Designing a minibinder against phosphoribosylglycinamide formyltransferase

The target is a protein from Actinomycetota annotated as phosphoribosylglycinamide formyltransferase, possibly a single domain of it. The site spans loops, strands and short helical stretches, and mixes aromatic and aliphatic surfaces with several positively charged side chains.

Target sequence: MPHPIMFDDDDPYLIRVREIALALPEATEVVAHGRPTFRCGKMFANYGGGEKGTKVRHDQSILFIPDDSERQALEEDSRFFVPAYLGAYGWLGLLLDDATDWTEVAELLDASYRQIAPKRAIAELDTR

Starting binder sequence: MEKLMAEFSENEQDLMFLISQVMLELDEIEILIEEKKPENEKLILEKIEHIKSMIEEYMEKMAQ

A model of the two together, with the target as the first chain:
């Protein structure tokens, strides 16, 4: 392994994220540069990131692409942060903890997935 | 004019993600240097090696 792993497979939040993300049609996990990334070809979620400005690393967070209609409201919510670098391309991060609403996480990842997935995969999701 | 993530190809996303991770490692190296703690030297070297490994891995991928 040529680079460090910035996550733990036994992390209960990562376990929940994997269950949610990998249930989406054709979704795959690729560990890239020490972080789990979730894809349907293109990336729709990454586990762990760094906060813009403060440079604080949030290893227990989920990065995703928010719906444009919700972006401003989410950015004003303290549970969310703008990721360094990736934030410039529309990504947001959600801090994960024991109070995390996992239904909300599932909704955020569904919306992120729908922004990048091919139409056939979205159609499969819609038949469920 | 901002180009949103969904508009990038898979290869563009991979490069963009690589660059973001390299920059984050560089930011952490800068912090460790500014702390001026002797124990940080090992951590700094490990992060430098991580950066080299990330870039080298990407270059190998592009050579295939």
């Amino acid at each position: 392994m040529p680079h460090p792993i910035m996550f733990d497979d036994d992390d209960p939040y990562l376990i929940r994220v994997r269950e949610i993300a990998l249930a989406l049609p054709e979704a795959t996990e690729v560990v890239a540069h020490g972080r789990p990334t979730f894809r349907c070809g293109k990336m729709f979620a990454n586990y762990g990131g760094g906060e813009k400005g403060t440079k604080v690393r949030h290893d227990q967070s989920i990065l995703f692409i928010p719906d444009d209609s919700e972006r401003q409201a989410l950015e004003e919510d303290s549970r969310f942060f703008v990721p360094a670098y990736l934030g410039a391309y529309g990504w947001l991060g959600l801090l994960l903890d024991d109070a995390t609403d996992w239904t909300e996480v599932a909704e955020l990842l569904d919306a992120s997935y729908r922004q990048i997935a091919p139409k056939r995969a979205i159609a499969e999701l819609d038949t469920r | 004019m901002e180009k949103l993530m969904a508009e990038f190809s898979e290869n563009e996303q991979d490069l963009m993600f690589l660059i973001s991770q390299v920059m984050l490692e560089l930011d952490e190296i800068e912090i460790l240097i500014e702390e001026k703690k002797p124990e940080n030297e090992k951590l700094i070297l490990e992060k430098i090696e991580h950066i080299k490994s990330m870039i080298e891995e990407y270059m190998e991928k592009m050579a295939q």

All structures and outcomes here are computed rather than measured, so read every effect on binding as a prediction.

The binder has 64 residues. Its opening loop lies against target K42 and Y89, helix 1 runs past target M43, H33 and Y85, and helix 2 meets the target's N-terminus. Each round changes binder residues in the running best, which at first is the starting design.

1. Q: Would E10→D + D14→F + F17→M be a gain or a loss for binding to the target? A: A large predicted loss. In the starting helix 1, E10 rests against target G41 and K42, D14 forms a salt bridge with target R39, and F17 sits among target A32, H33, T37, M43, N46 and L86. The variant cannot be placed reliably, so its contacts are unknown. Shortening one acid, removing another and replacing the ring at 17 could each contribute. The starting design stays.

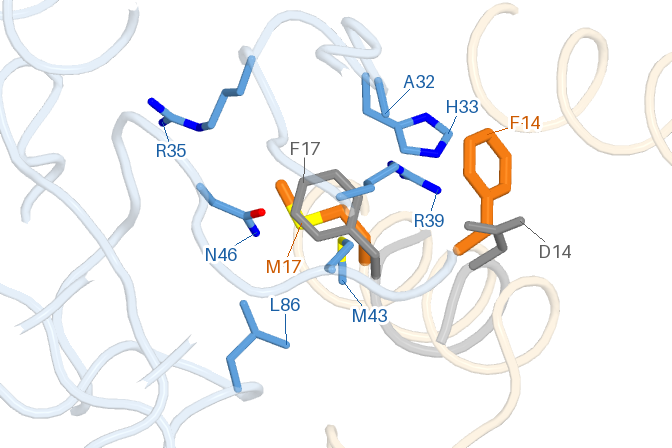
F17→M and D14→F near target H33, R39, M43 and L86, with old side chains in gray, new ones in orange and target residues in blue. Only one of the repeated predictions is pictured each time, with dashes for its possible hydrogen bonds; a bond that most other predictions lack is treated as absent in the text.

2. Q: Would you tell me whether the M16→I variant is expected to bind more tightly or more loosely than the running best? A: More tightly. This helix 1 position lies against target Y89 with either side chain. Isoleucine is less flexible than methionine and may settle against the ring at a lower cost, though the contacts alone do not explain the gain. I16 is carried forward.

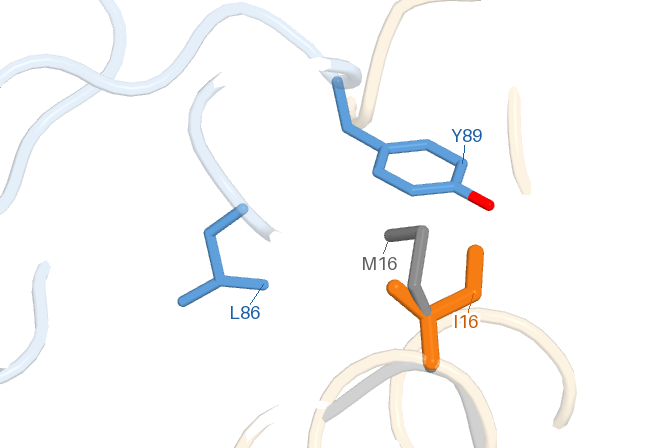
M16→I beside target L86 and Y89.

3. Q: Good or bad for binding: F17→I? A: Bad, by prediction. Isoleucine still touches target M43 and L86 but gives up the ring's contacts with target A32, H33, T37 and N46. Binder Q21 also loses its hydrogen bond to target R35. The shorter, branched side chain probably leaves this pocket partly empty, and F17 stays.

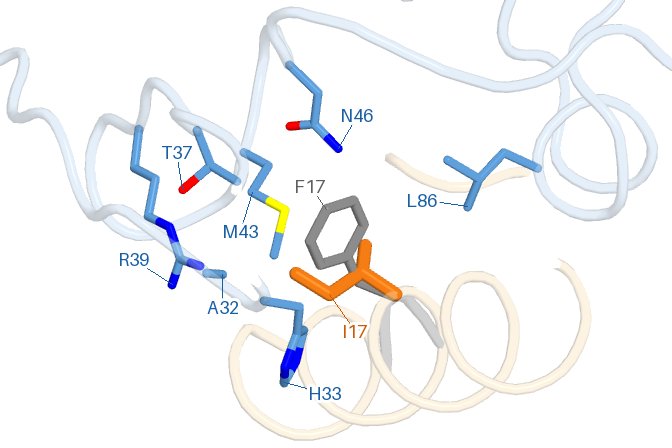
F17→I among target H33, T37, M43, N46 and L86.

4. Q: Would M54→I be a gain or a loss for binding? A: Neither one, as modelled. Methionine on helix 2 touches target H3 and H33, while isoleucine reaches only H33. Elsewhere, target K55 gains a salt bridge with binder E30 and a contact with binder I31. These differences may offset one another, and the change is not kept.

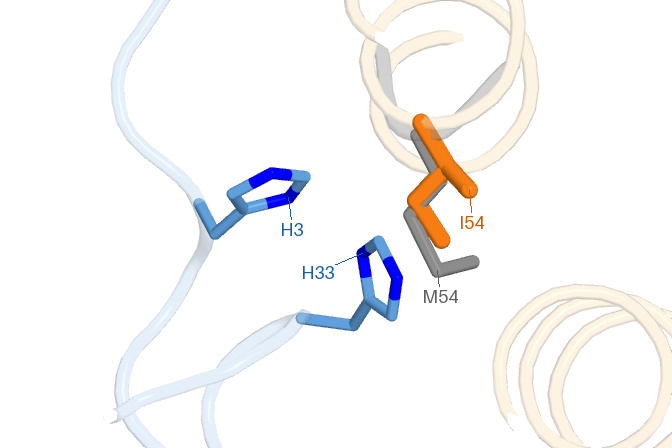
M54→I next to target H3 and H33.

5. Q: Is the F17→Y variant predicted to bind more tightly or more loosely than the running best? A: Neither; it is expected to bind about as well. Tyrosine keeps phenylalanine's contacts with target A32, H33, T37, M43, N46 and L86. The shared ring seems to do the work, with the hydroxyl tolerated but forming no evident hydrogen bond. F17 remains.

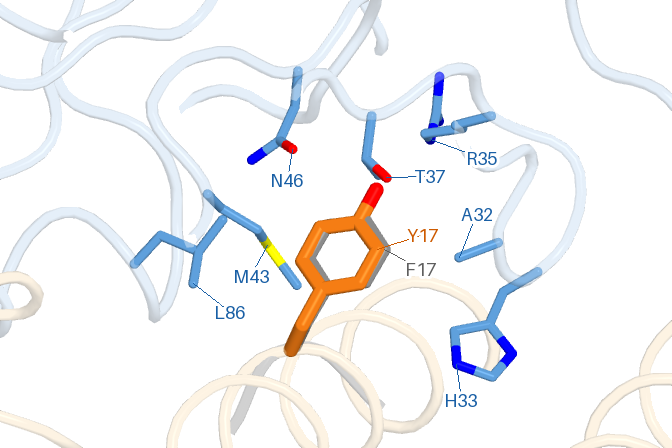
F17→Y surrounded by target A32, H33, T37, M43, N46 and L86.

6. Q: Good or bad for binding: E10→W + Q13→N? A: Very bad, in the prediction. Beforehand, E10 lies against target G41 and K42, and its helix 1 neighbour Q13 touches K42 and hydrogen-bonds to the backbone of target M43. No dependable bound arrangement emerges for the variant. Tryptophan may be too bulky and lacks a charge to complement the lysine, while asparagine may fall short of the backbone. Their effects cannot be separated, and both are dropped.

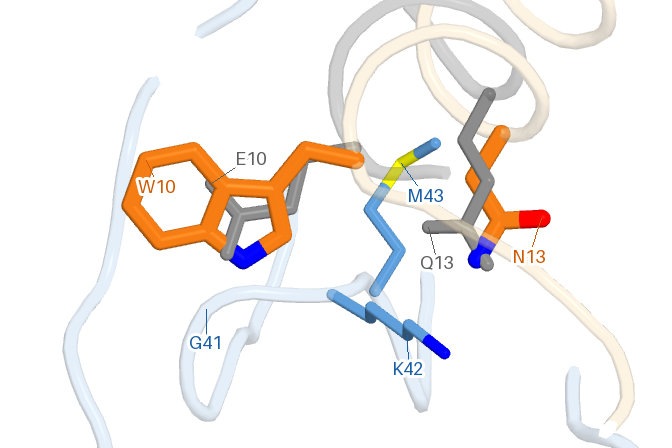
E10→W and Q13→N beside target G41, K42 and M43.

7. Q: Would I16→V + F17→H + K52→L be a gain or a loss for binding? A: A large computed loss. In the running best, I16 meets target Y89, F17 fills the pocket by target M43 and L86, and K52 on helix 2 has no consistent target partner. The variant's position is too uncertain to read contacts from. A smaller, more polar ring at 17 is a plausible cause, but the other changes may share the blame. None is kept.

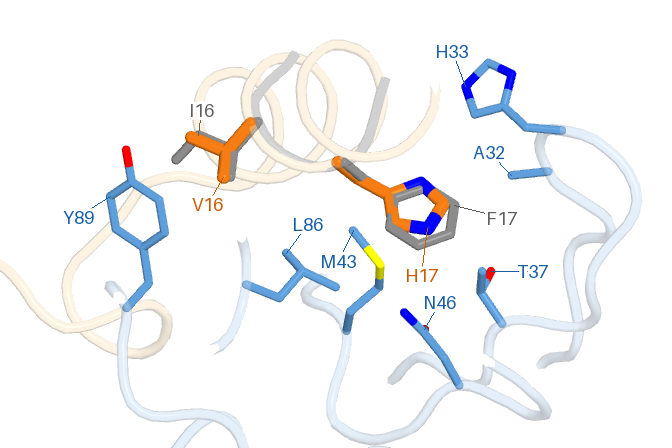
F17→H and I16→V near target H33, M43, L86 and Y89.

8. Q: Could you say whether L24→E + M54→I makes predicted binding tighter or looser? A: Neither; it stays about the same. On helix 1, L24 touches target G50 and Y85. Glutamate keeps the Y85 contact, forms a salt bridge with target R35 and hydrogen-bonds to the G50 backbone. Binder position 54 touches target H3 and H33 before and after. The cost of taking a carboxylate out of water may cancel the new bonds, and the running best stands.

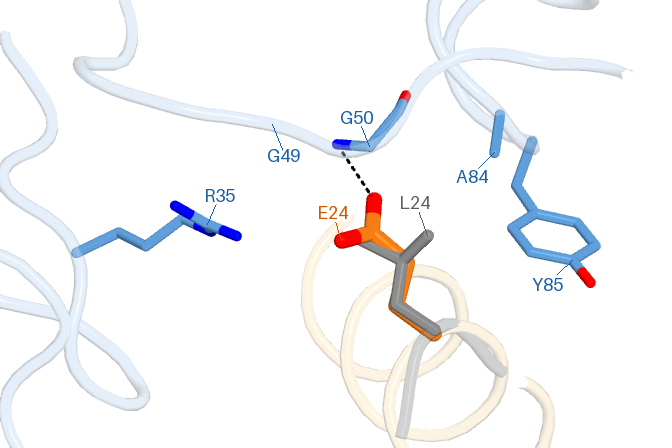
L24→E with target R35, G50 and Y85.

9. Q: Good or bad for binding: A6→R + K47→Y? A: Bad, by a wide predicted margin. In the opening loop, arginine keeps alanine's backbone hydrogen bond to target K42 and its contact with target Q115, adding a hydrogen bond to Q115 and a salt bridge with target D68. On helix 2, tyrosine hydrogen-bonds to target R57, where lysine puts like charges close together. Binder E25 and H50 also gain contacts with target M6 and H33, respectively. However, binder E28 loses its salt bridge with target R57, binder Q21 its hydrogen bond to target R35, and binder D27 its packing against target Y85. The local additions may come at the expense of helix 1's fit, and both changes are discarded.

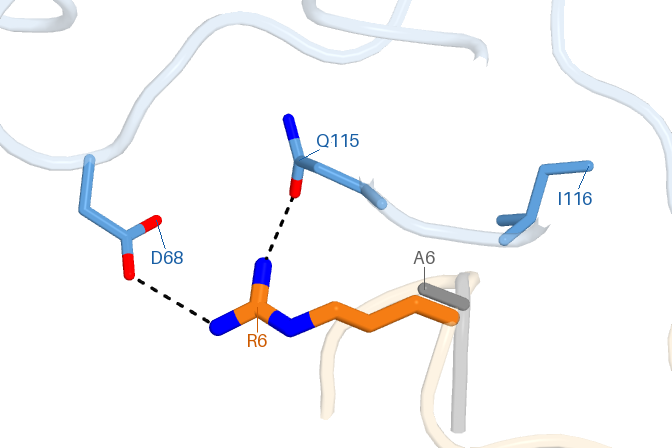
A6→R near target D68, Q115 and I116.

10. Q: Would A6→T + F8→Y be a gain or a loss for binding? A: A predicted gain. Both loop positions keep their backbone hydrogen bonds to target K42, and the ring at 8 stays against target Y89. Where alanine touches target Q115, threonine meets target I65 and I116, and binder M5 now reaches I65 too. A small branched side chain may suit this aliphatic patch, although neither change is tested alone. T6 and Y8 join the running best.

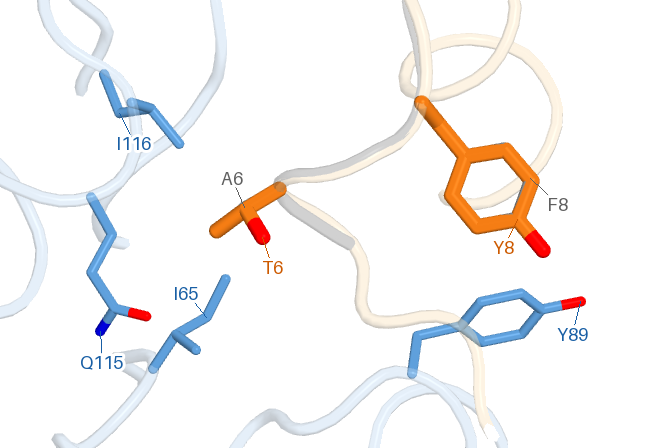
A6→T and F8→Y with target I65, Y89, Q115 and I116.

11. Q: Should we expect the H50→N variant to bind more tightly or more loosely than the running best? A: Neither; its modelled binding is much the same. Asparagine on helix 2 keeps histidine's packing against target H3 and P4 but not its hydrogen bond to H3. Target H3 also trades a hydrogen bond with binder E57 for one with binder E25. Binder S53 gains a bond to the backbone of target M1, while binder Q21 loses one to target R35. The exchanges appear to balance, and H50 stays.

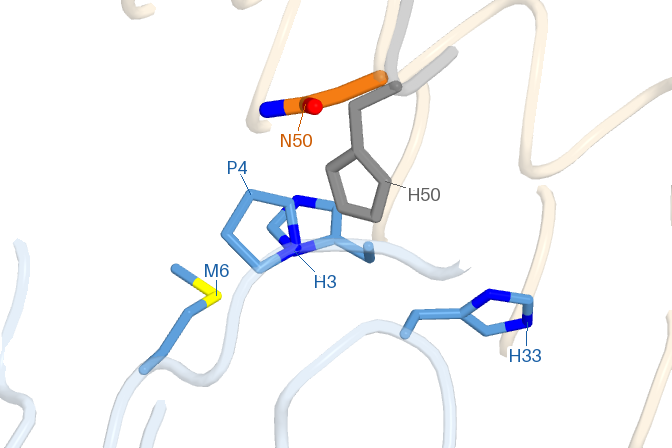
H50→N near target H3, P4, M6 and H33.

12. Q: Good or bad for binding: E2→L + E28→D + H50→M? A: Good, as computed. In the opening loop, E2 has no lasting target contact, and leucine only grazes target A88. Aspartate at 28 preserves helix 1's salt bridge with target R57, and methionine at 50 lies against target H3 and P4 without histidine's hydrogen bond. Binder L24 gains packing and a backbone hydrogen bond with R57, which is no longer close to binder K47's like charge. Target H3 switches its hydrogen bond from binder E57 to E25, and binder D27 stops packing against target K55. The shorter acid may hold R57 in a better position, but the credit belongs to the set, which is carried forward.

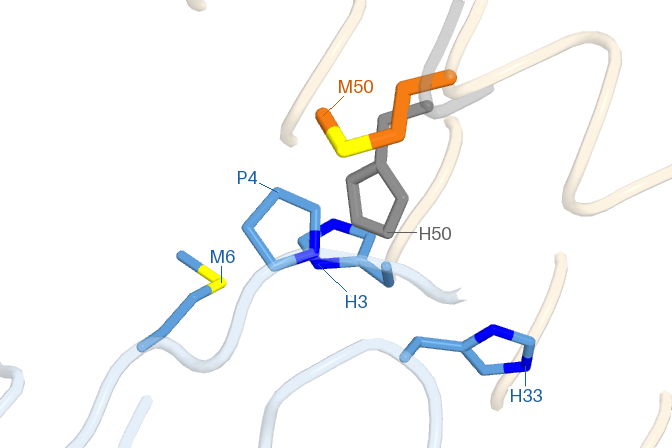
H50→M near target H3, P4, M6 and H33.

13. Q: Would Y8→W + S53→H + M54→R be a gain or a loss for binding? A: A large loss is predicted. Tryptophan retains tyrosine's contacts with target K42 and Y89. On helix 2, histidine only brushes target M1, whose backbone serine had bonded. Arginine keeps methionine's packing against target H3 and H33 and adds hydrogen bonds to H3 and the H33 backbone. Yet binder M5 loses its packing with target I65, binder L24 its packing with target R57, and binder E25 its bond to target H3. The larger side chains may unsettle the whole interface, and none is retained.

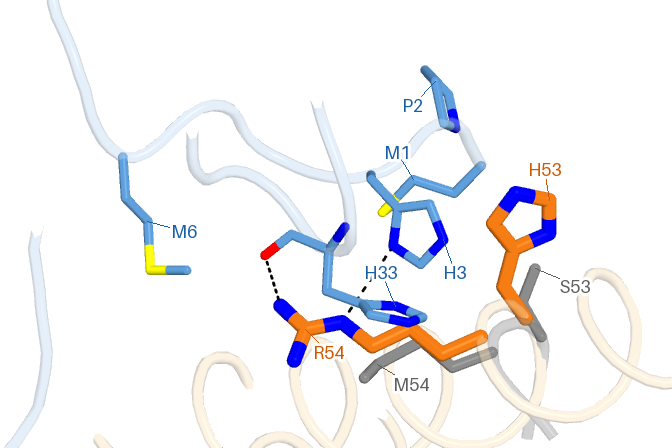
M54→R and S53→H beside target M1, P2, H3 and H33.

14. Q: Would you tell me whether the K3→R + L18→H variant is expected to bind more tightly or more loosely? A: Much more loosely, unfortunately, as modelled. Either residue at loop position 3 only skims target A88 and Y89. On helix 1, histidine keeps leucine's contact with target H33 and adds a hydrogen bond to it, while binder D27 regains packing with target K55. These contacts do not explain the drop, though partly burying a polar ring could be costly. Neither change is kept.

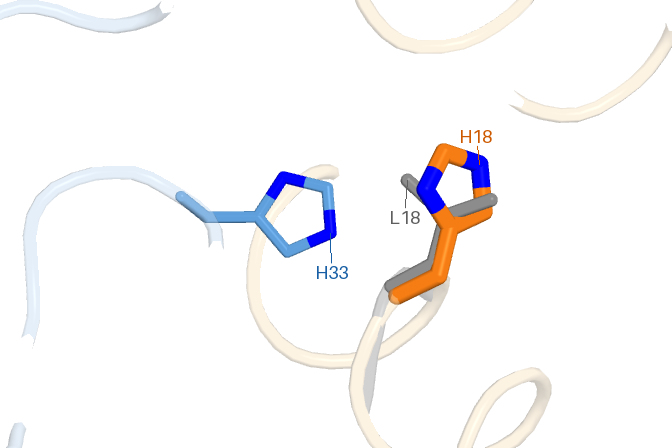
L18→H beside target H33.

15. Q: Good or bad for binding: M5→F? A: Neither good nor bad, by prediction. Both loop residues nestle against target I65, Y89 and W91 and share a backbone-to-backbone hydrogen bond with Y89. Phenylalanine also reaches target M43, but methionine seems to cover this hydrophobic patch well enough, and it stays.

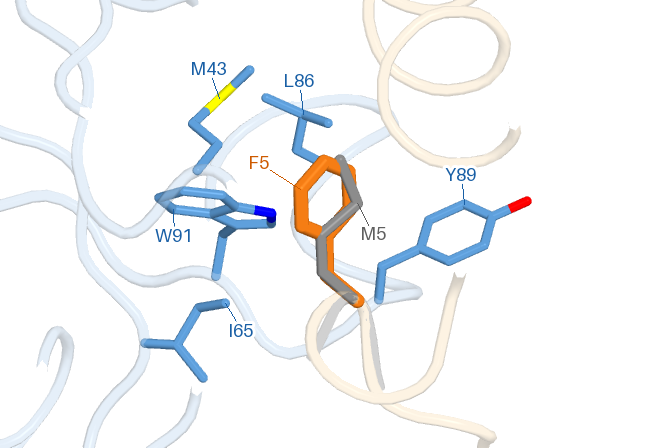
M5→F among target M43, I65, Y89 and W91.

16. Q: Would K3→Q + L4→H be a gain or a loss for binding? A: A modelled loss. Glutamine, like lysine, makes only glancing contact with target A88 and Y89. Histidine replaces leucine's faint contacts with target R71, Y89 and G90 with a hydrogen bond to target D68, and binder M5 loses touch with target I65. The opening loop may be drawn away from its hydrophobic seat. The running best is unchanged.

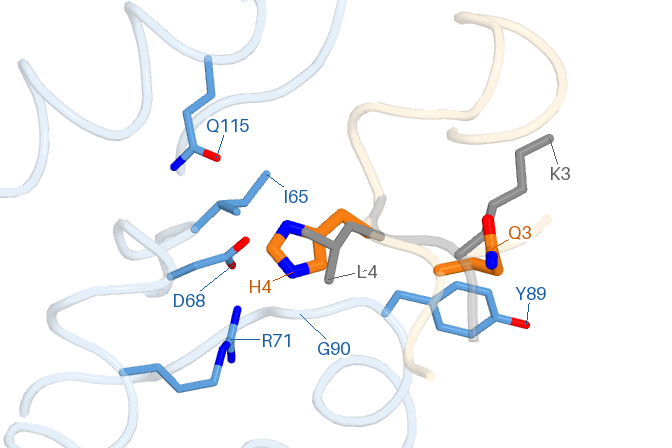
L4→H and K3→Q near target I65, D68, R71 and Y89.

17. Q: Made in the current running best, is M54→I predicted to tighten or loosen binding? A: To loosen it. Both side chains touch target H3 and H33, so the contacts offer no explanation. The same change is neutral in round 4, which suggests that its effect depends on the rest of the binder, perhaps on the neighbouring M50. M54 stays.

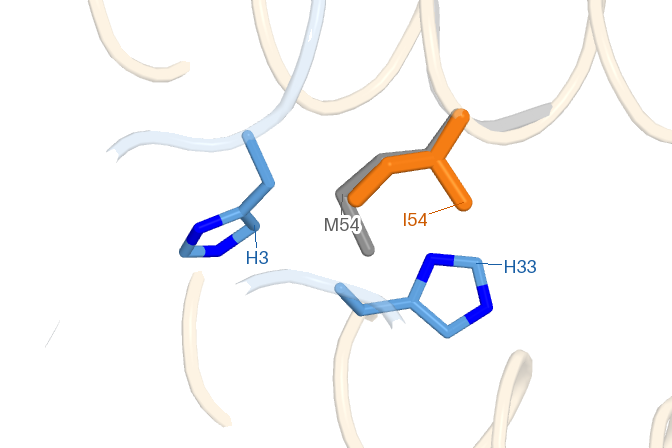
M54→I with target H3 and H33.

18. Q: Good or bad for binding: K36→N? A: Neither, as computed. This position lies in the loop between the binder's helices, where neither lysine nor asparagine stays in contact with the target. That probably explains the indifference, and K36 remains.

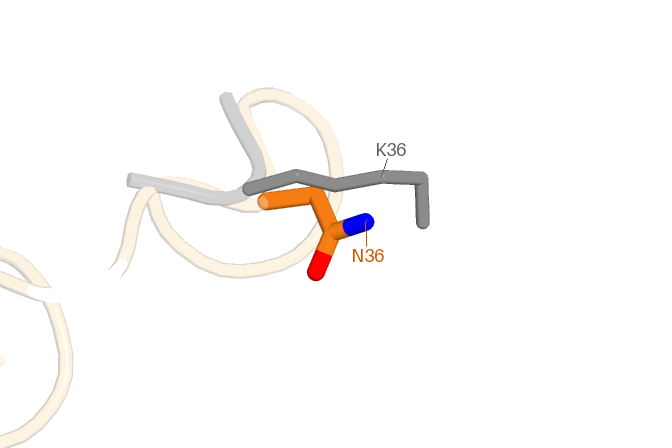
K36→N, with no target residue near enough to be drawn.

The overall best is the design from round 12, carrying E2→L + A6→T + F8→Y + M16→I + E28→D + H50→M. It is predicted to bind far better than the starting design, and its interface is modelled with confidence.

Final binder sequence: MLKLMTEYSENEQDLIFLISQVMLELDDIEILIEEKKPENEKLILEKIEMIKSMIEEYMEKMAQ

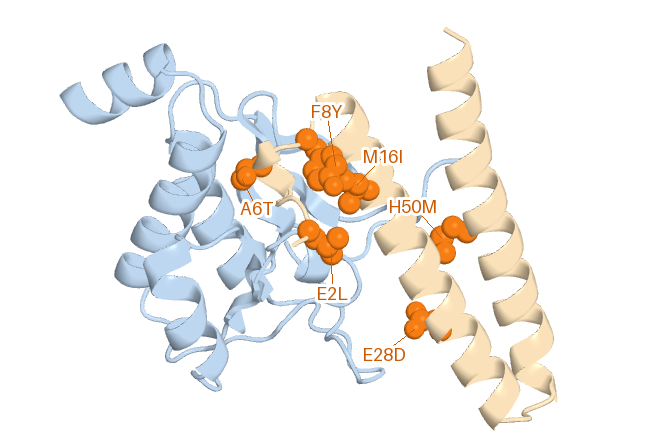
The whole final complex, with the target in pale blue, the binder in pale orange and side chains that differ from the start as orange spheres.

On helix 1, the predictions favor phenylalanine or tyrosine at 17, in the pocket formed by target H33, T37, M43 and L86, and isoleucine over methionine at 16, against target Y89. They also support keeping binder E10 and Q13 by target K42, D14 paired with target R39, and L18 against target H33, although these are changed only in combinations. Farther along, binder L24 and the short acid D28 engage target R57.

In the opening loop, the favored pattern is a sizeable hydrophobic residue at 5, threonine at 6 together with tyrosine at 8, and intact backbone hydrogen bonds to target K42 and Y89. On helix 2, it is methionine at 50 and 54 around target H3, with serine at 53.

The predictions argue against trading the ring at 17 for an aliphatic side chain, and against combinations that put bulkier residues at 6, 10, 53 or 54 beyond those just described. A new hydrogen bond or salt bridge is no assurance of better predicted binding, especially when established contacts elsewhere are lost.